# Nanobody edits at a mixed polar and hydrophobic site on Vibrio pseudouridine synthase

This site on a Vibrio pseudouridine synthase presents two kinds of chemistry at once. Its helices and loops expose aromatic rings, prolines and aliphatic side chains, but among them lie acidic groups and stretches of polar backbone. A binder has to cover the hydrophobic surface without leaving buried polar groups unpaired. All structures and outcomes here are computed rather than measured, so every effect on binding is a prediction.

Target sequence: MKLLLVELKELLKKHALWQTQEPTASAMSSQQPFSVDTLEPHEWLQWVFIQRIESMIKMGQPLPKGFEITPYFEEVWKLRPEYQEIILVLKKLDDNAK

Starting nanobody (VHH): QVQLQESGGGLVQPGGSLRLSCAASGFTFSLSAMYWVRQAPEKGLEWVSTIESFLGTTYYADSVKGRFTVSRDNAKNTLYLQMNSLKPEDAAQYYCAKGTLRGRRFVLDYRGQGTQVTVSS

The predicted pose of the binder on its target:
């Protein structure tokens, strides 16, 4: 899990998708899966997915299992072949969560 | 073939409790966001609750927050809705739904018969 998160962050930075300013409180308060109505896909990865898992690791909480996030990114990035290497890491994260 | 079968409805007095179940098949339940919606006679569908697959985060309509609890058992492919402190305005046909991603939107697939909840004094 931790090594895959490092790889994911590095790829987000490589593709200029890593941000330094958190989205607005309104955008972070979505009640939709993946915050599809308020966040871009890479914003959800950085500010929701990665942040949540790293917080759980820091607090010694059990890591999440039984999730699958790759299908969302395959759909929203289907016209972005340059992001395929990110999708491959997401597949590894999904497999690790099984 | 998505299949959803709701059960557990019935007649209760105001303040009473019911637990609804939704048996799911024909898709990978553990990887799907699941929803509860309801419909009172001659009214449109009202969203009640969502439980997403990532972290199992739950969301509730303001009208039910604090009284209803959605949960899932992925080993049994079953979605639950615990309804406490029921009010007459909660009376409706309740349906479970599977979210399907279409572009940047989730479209709800609700195909069951639903289960009737009736609240009467």
């Amino acid at each position: 899990m931790k090594l895959l998160l490092v790889e994911l962050k590095e790829l987000l930075k490589k593709h200029a998708l890593w941000q330094t300013q958190e989205p607005t409180a309104s955008a972070m308060s979505s009640q939709q899966p993946f915050s599809v109505d308020t966040l871009e896909p890479h914003e959800w990865l950085q500010w929701v997915f990665i942040q949540r898992i790293e917080s759980m690791i820091k607090m010694g909480q059990p890591l999440p299992k039984g999730f699958e996030i790759t299908p969302y990114f395959e759909e929203v990035w289907k016209l972005r072949p340059e992001y395929q290497e990110i999708i491959l890491v997401l597949k590894k994260l999904d497999d690790n969560a099984k | 073939q998505v299949q959803l079968q709701e059960s557990g409805g019935g007649l209760v007095q105001p303040g009473g409790s019911l637990r609804l179940s939704c048996a799911a098949s024909g898709f990978t339940f553990s990887l799907s966001a699941m929803y509860w919606v309801r419909q009172a006679p001659e009214k449109g569908l009202e969203w009640v609750s969502t439980i997403e697959s990532f972290l199992g985060t739950t969301y509730y309509a303001d009208s039910v927050k604090g009284r209803f609890t959605v949960s899932r058992d992925n080993a049994k492919n079953t979605l639950y809705l615990q309804m406490n402190s029921l009010k007459p305005e909660d009376a409706a046909q309740y349906y479970c739904a599977k979210g399907t991603l279409r572009g940047r939107r989730f479209v709800l697939d609700y195909r069951g018969q639903g289960t009737q909840v009736t609240v009467s004094s």

Numbering runs sequentially along each chain and follows no antibody scheme. In the starting model, binder CDR1 meets target P33 and E68, while F54 in CDR2 rests against target W44, F49 and F67. CDR3 spans the target loop from P33 to E40 and the helix bearing Y72, E75 and V76. Each round edits the incumbent, the best design so far, and is judged against it.

Round 1. L55G removes a CDR2 side chain that lies against target R52, M56 and P64, and G99A adds a methyl group at a CDR3 position with no persistent target contact. The pair is predicted to impair binding, and the starting design remains the incumbent. The variant cannot be placed reliably on the target. Lost hydrophobic contact is a plausible cause, as is a change in CDR3 shape.

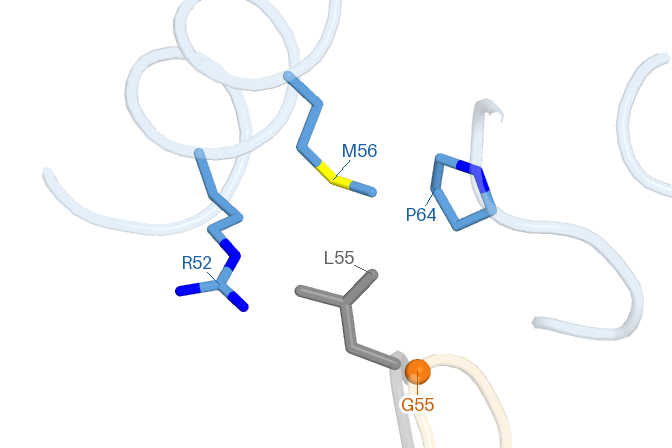
L55G laid onto the incumbent's pose, with the old side chain gray, the new residue orange and target R52, M56 and P64 blue. The close-ups each come from a single predicted structure, whose polar contacts are dashed; only those that persist from model to model count as bonds in the text.

Round 2. L55N puts an amide in place of the leucine beside target R52, M56 and P64. R104W replaces a CDR3 arginine that forms a salt bridge with target E40, hydrogen-bonds to the L39 backbone and touches P41 and V76. Together they are expected to reduce affinity and are dropped. The new contacts are uncertain, but tryptophan cannot supply the charge pairing, and asparagine offers less nonpolar surface than leucine.

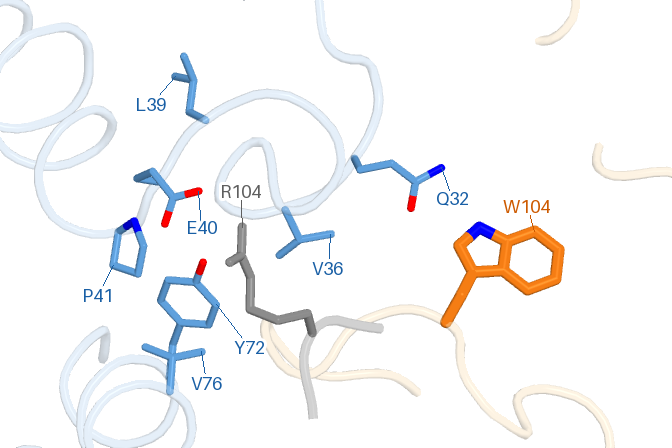
R104W superimposed on the incumbent's pose, near target L39, E40, P41 and V76.

Round 3. L31H alters a CDR1 contact with target E68, while L101V shortens a CDR3 residue resting on target Y72 and E75. Predicted binding is essentially unchanged, so the incumbent stays. No dependable pose emerges. Neither leucine appears indispensable, although opposing effects could have cancelled.

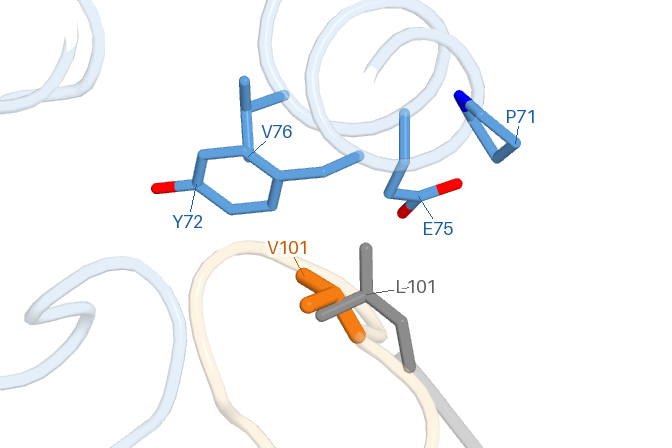
L101V beside target P71, Y72, E75 and V76.

Round 4. L108P introduces proline at a CDR3 position that makes no lasting contact with the target. This edit is predicted to impair binding and is not kept. The variant's placement is uncertain, and direct contacts do not explain the result. Proline restricts the backbone and may alter how the loop sits in this design.

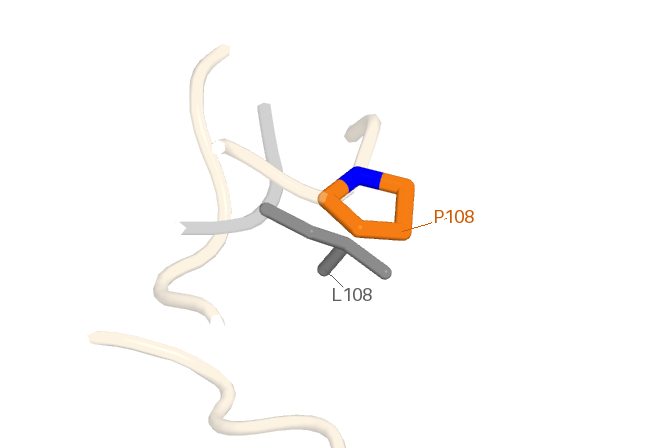
L108P, with no target residue near enough to be drawn.

Round 5. L31I moves the branch point of the side chain touching target E68, and R104S removes the arginine that engages target L39, E40, P41 and V76. The combination is expected to reduce affinity, leaving the incumbent in place. Without a reliable pose the cause is tentative, but a short, neutral serine is unlikely to replace arginine's bonds to the acidic loop.

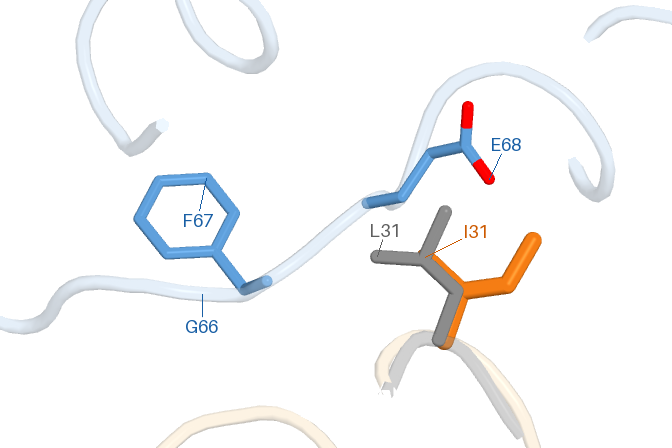
L31I laid onto the incumbent's pose, beside target G66, F67 and E68.

Round 6. L31D places a carboxylate where leucine touches target E68, and L55F enlarges the residue against target R52, M56 and P64. These edits are predicted to impair binding and are discarded. The modelled geometry is inconclusive. Repulsion from E68 or crowding by the new ring could each contribute.

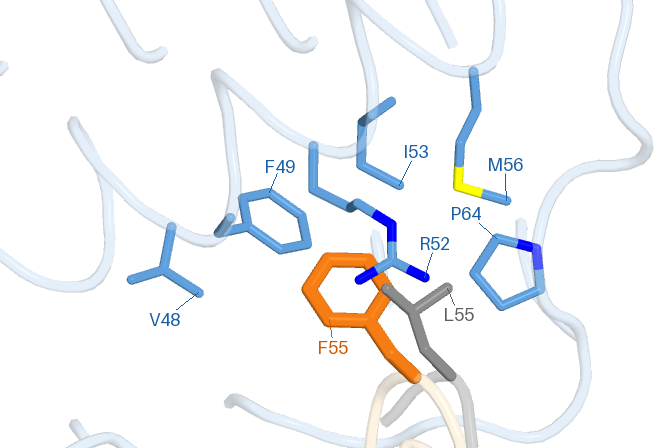
L55F among target F49, R52, I53, M56 and P64.

Round 7. Y59L and F106L exchange two aromatic residues for leucine. Y59, in CDR2, contacts target Q31, and F106, in CDR3, covers target P33, F34 and V36. The exchange is expected to reduce affinity, and both rings are retained. No trustworthy pose is obtained, but leucine may cover this target loop less well than a broad, flat ring.

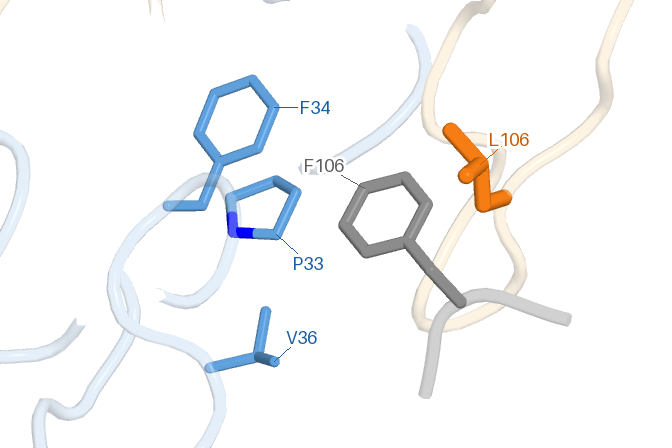
F106L next to target P33, F34 and V36.

Round 8. L31G deletes the CDR1 side chain that leans on target E68. It is predicted to improve binding, and the variant becomes the incumbent. G31 only grazes E68, but binder framework residue N74 gains a hydrogen bond to the target G66 backbone. Binder L101 and G103 lose their contacts with target E75. Glycine's small size or backbone freedom probably lets the nanobody settle differently against the loop carrying G66.

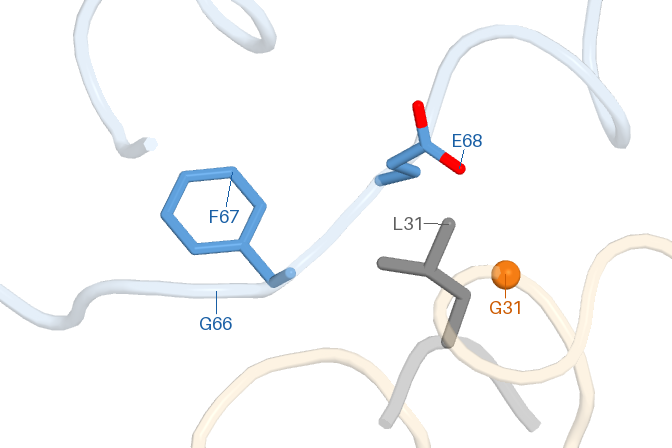
L31G alongside target G66, F67 and E68.

Round 9. R105L and F106I change adjacent CDR3 residues: R105 only brushes target V36, whereas F106 sits on target P33 and V36. The double edit is expected to reduce affinity and is set aside. L105 makes no consistent contact, and I106 still reaches P33 and V36. The contacts therefore explain little, though loss of ring surface or of positive charge may matter.

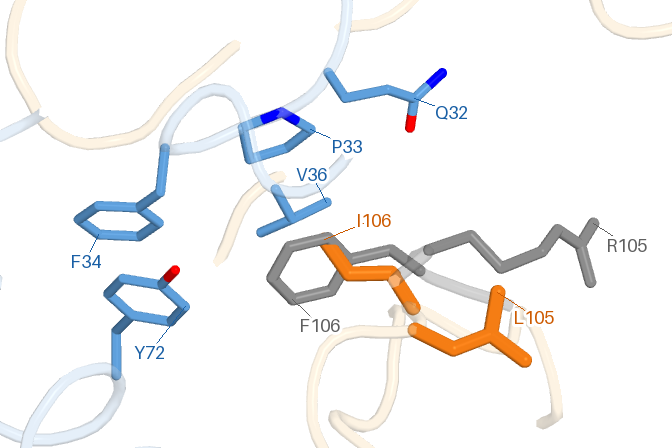
F106I and R105L with target Q32, P33, F34, V36 and Y72.

Round 10. F106L alone replaces the ring lying on target P33 and V36. The substitution is predicted to impair binding, so phenylalanine stays. Although the variant has no well-defined pose, the single edit suggests that hydrophobicity is insufficient here and that the ring's size or flatness counts.

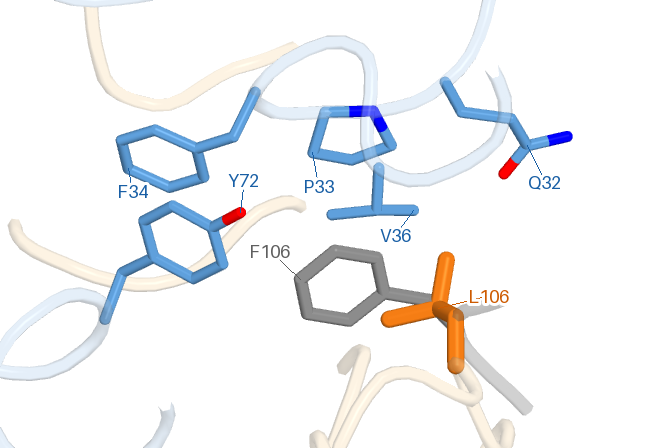
F106L near target Q32, P33, F34, V36 and Y72.

Round 11. S30P and S32Y both fall in CDR1. Binder S30 hydrogen-bonds to target E68, both backbone to backbone and through a further polar contact, while binder S32 has no stable partner on the target. The edits are expected to enhance affinity and join L31G in the incumbent. P30 keeps the backbone bond and rests against E68. Binder Y32 and T28 now meet target P71, and binder N74 closes on target G66, although binder L101 leaves target Y72. A stiffer loop and better coverage of P71 may both help, but their contributions cannot be separated.

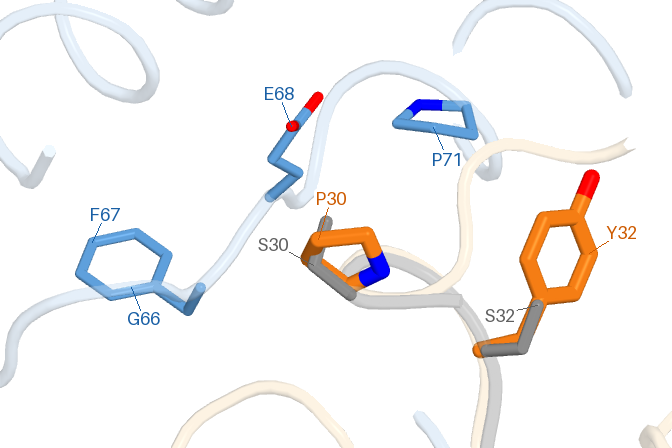
S30P and S32Y with target G66, F67, E68 and P71.

Round 12. Y32L replaces the tyrosine on target P71, and E52N neutralizes a CDR2 residue in marginal contact with target Q31 and Q32. This pair is predicted to impair binding severely and is rejected. L32 reaches target F34, P71 and Y72, and N52 meets target P33. Binder S53 also bonds to the target E68 backbone, and binder L101 regains Y72. However, binder T28 loses P71, and P30 loses both its packing and its backbone bond with E68. The new contacts apparently do not compensate for disturbing this part of CDR1.

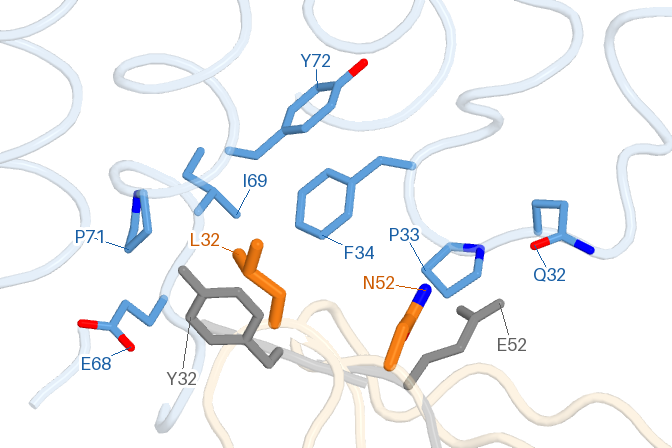
Y32L and E52N amid target Q32, P33, F34, E68, P71 and Y72.

Round 13. V107T and L108P alter two CDR3 residues, neither in sustained contact with the target. They are expected to enhance affinity greatly, and both enter the incumbent. The new residues also stay off the target, but binder R105 now lies against target Q32, the F106 backbone hydrogen-bonds to Q32, and binder P30 gains target F67. The effect is probably indirect, through loop shape. Because L108P alone was unfavorable in round 4, the benefit may come from T107, from the pairing, or from the altered CDR1 background.

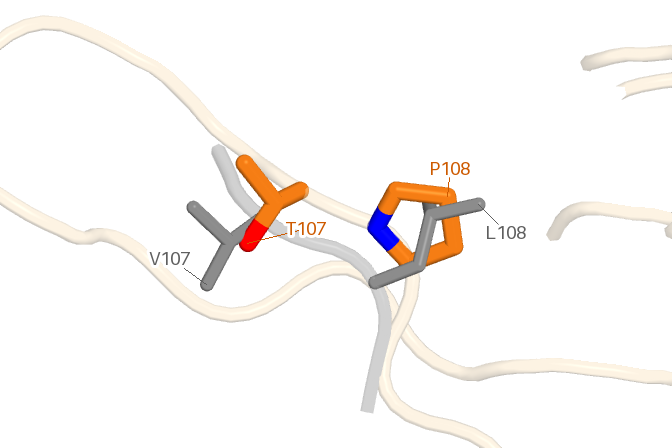
V107T and L108P, with no target residue close enough to appear.

Round 14. P30E replaces the proline that contacts target F67 and E68 and shares a backbone hydrogen bond with E68. The edit is predicted to impair binding sharply, and proline is kept. E30 still touches E68 but brings a like charge close to it, while binder T28 and N74 lose their packing against target P71 and G66, respectively. Repulsion and lost rigidity are the likely causes.

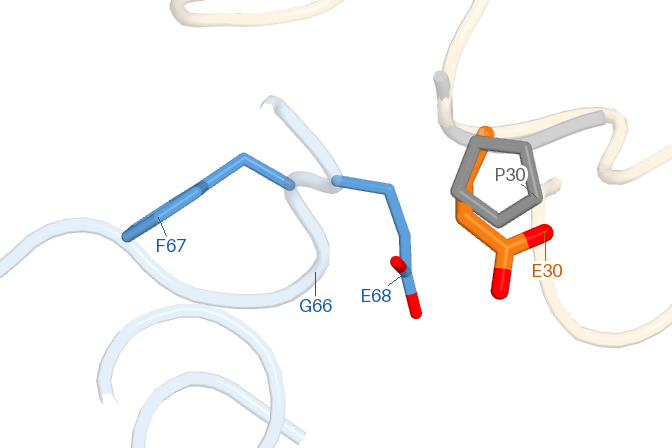
P30E beside target G66, F67 and E68.

Round 15. R104L and R105H replace neighboring CDR3 arginines. R104 pairs with target E40 and hydrogen-bonds to the backbone of V36, D37 and L39, while R105 rests on target Q32. The change is expected to reduce affinity substantially and is not adopted. The variant's contacts cannot be assigned with confidence, but a leucine side chain can form neither a salt bridge nor hydrogen bonds, and histidine is mostly uncharged.

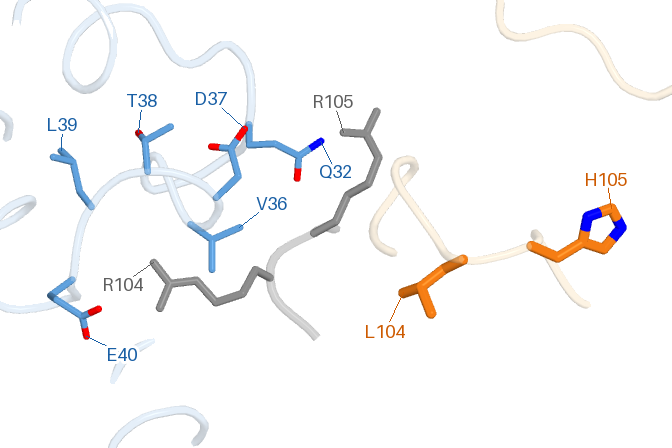
R104L and R105H overlaid on the incumbent's pose, with target Q32, V36, D37, L39 and E40.

Round 16. G31L restores leucine where glycine skims target F34, E68 and P71. F106I replaces a residue that contacts target P33, F34, V36 and Y72 and bonds through its backbone to Q32. Jointly they are predicted to impair binding markedly, and the incumbent stands. No credible pose results, but rounds 8 and 10 suggest that both added bulk at 31 and ring loss at 106 could be costly.

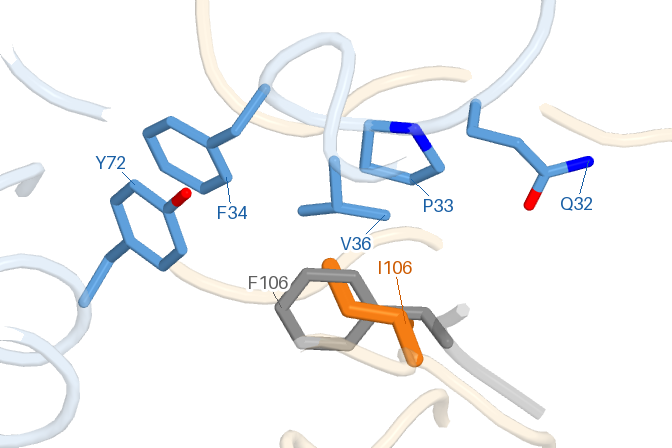
F106I among target Q32, P33, F34, V36 and Y72.

Round 17. Y35N replaces a CDR1 tyrosine lightly touching target P33, and Y59D replaces the CDR2 tyrosine against target Q31. These edits are expected to reduce affinity by a wide margin, so neither is carried forward. The pose is unresolved. Small polar residues may leave the target loop poorly covered, and aspartate adds negative charge near an already acidic site.

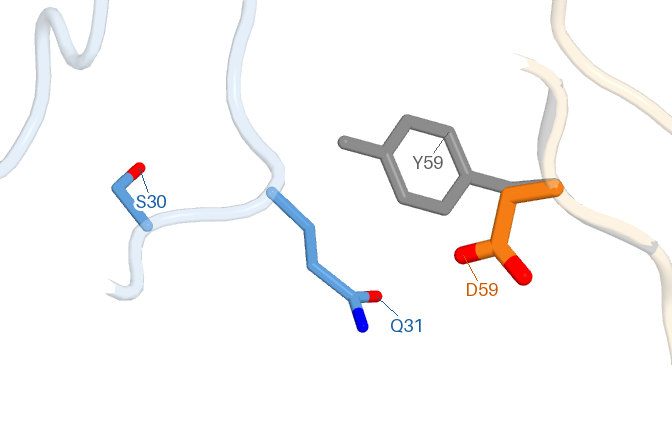
Y59D laid onto the incumbent's pose, near target S30 and Q31.

Round 18. L101S and R105N put smaller, neutral polar residues at CDR3 positions touching target V36 and Q32, respectively. The pair is predicted to impair binding strongly, and the incumbent is unchanged. The variant cannot be positioned with confidence, but reduced packing along the target loop is a reasonable explanation.

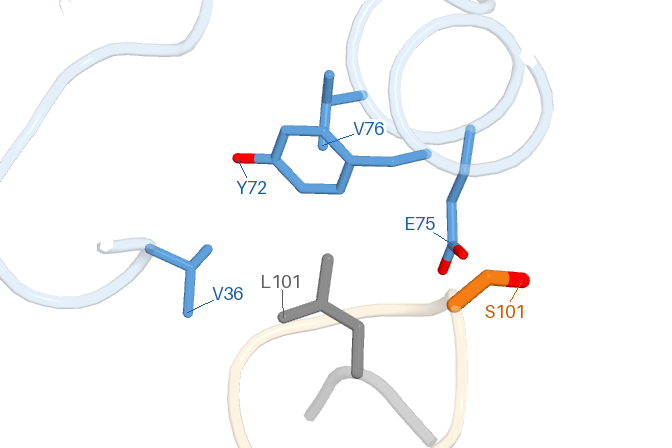
L101S superimposed on the incumbent's pose, with target V36, Y72, E75 and V76.

The best design overall comes from round 13 and carries S30P, L31G, S32Y, V107T and L108P. Its interface is modelled with confidence, and it is predicted to bind far better than the starting nanobody.

Final sequence: QVQLQESGGGLVQPGGSLRLSCAASGFTFPGYAMYWVRQAPEKGLEWVSTIESFLGTTYYADSVKGRFTVSRDNAKNTLYLQMNSLKPEDAAQYYCAKGTLRGRRFTPDYRGQGTQVTVSS

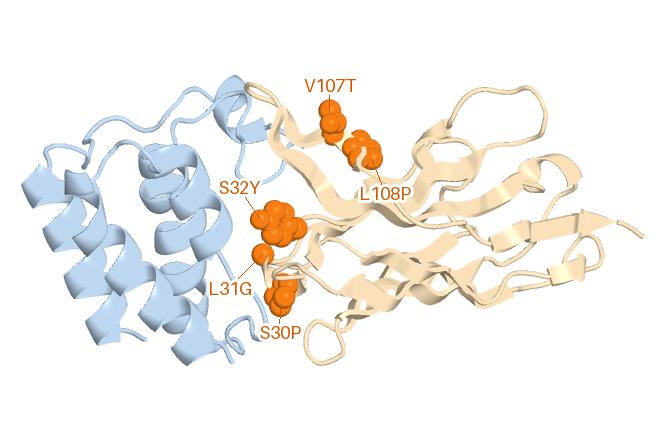
The whole final complex, with the target pale blue, the binder pale orange and side chains that differ from the start as orange spheres.

Against the target stretch from G66 to P71, the predictions favor a CDR1 with proline at 30, glycine at 31 and tyrosine at 32, supported by binder T28 and framework N74. Against the target loop from Q31 to E40, they favor an aromatic ring at binder 106. They also support arginine at 104 for the salt bridge and backbone bonds, with Y59, L101 and R105 supplying packing, although these positions were changed only in pairs. Binder F54, beside L55, covers the hydrophobic patch around target W44, F49, I53 and F67; it was never edited, so its role rests on the modelled structure alone. T107 and P108 are favored together, probably for shaping CDR3. The predictions argue against acidic residues near target E68, leucine at binder 31, aliphatic replacements for F106, and giving up the backbone bond to E68 in exchange for contacts elsewhere.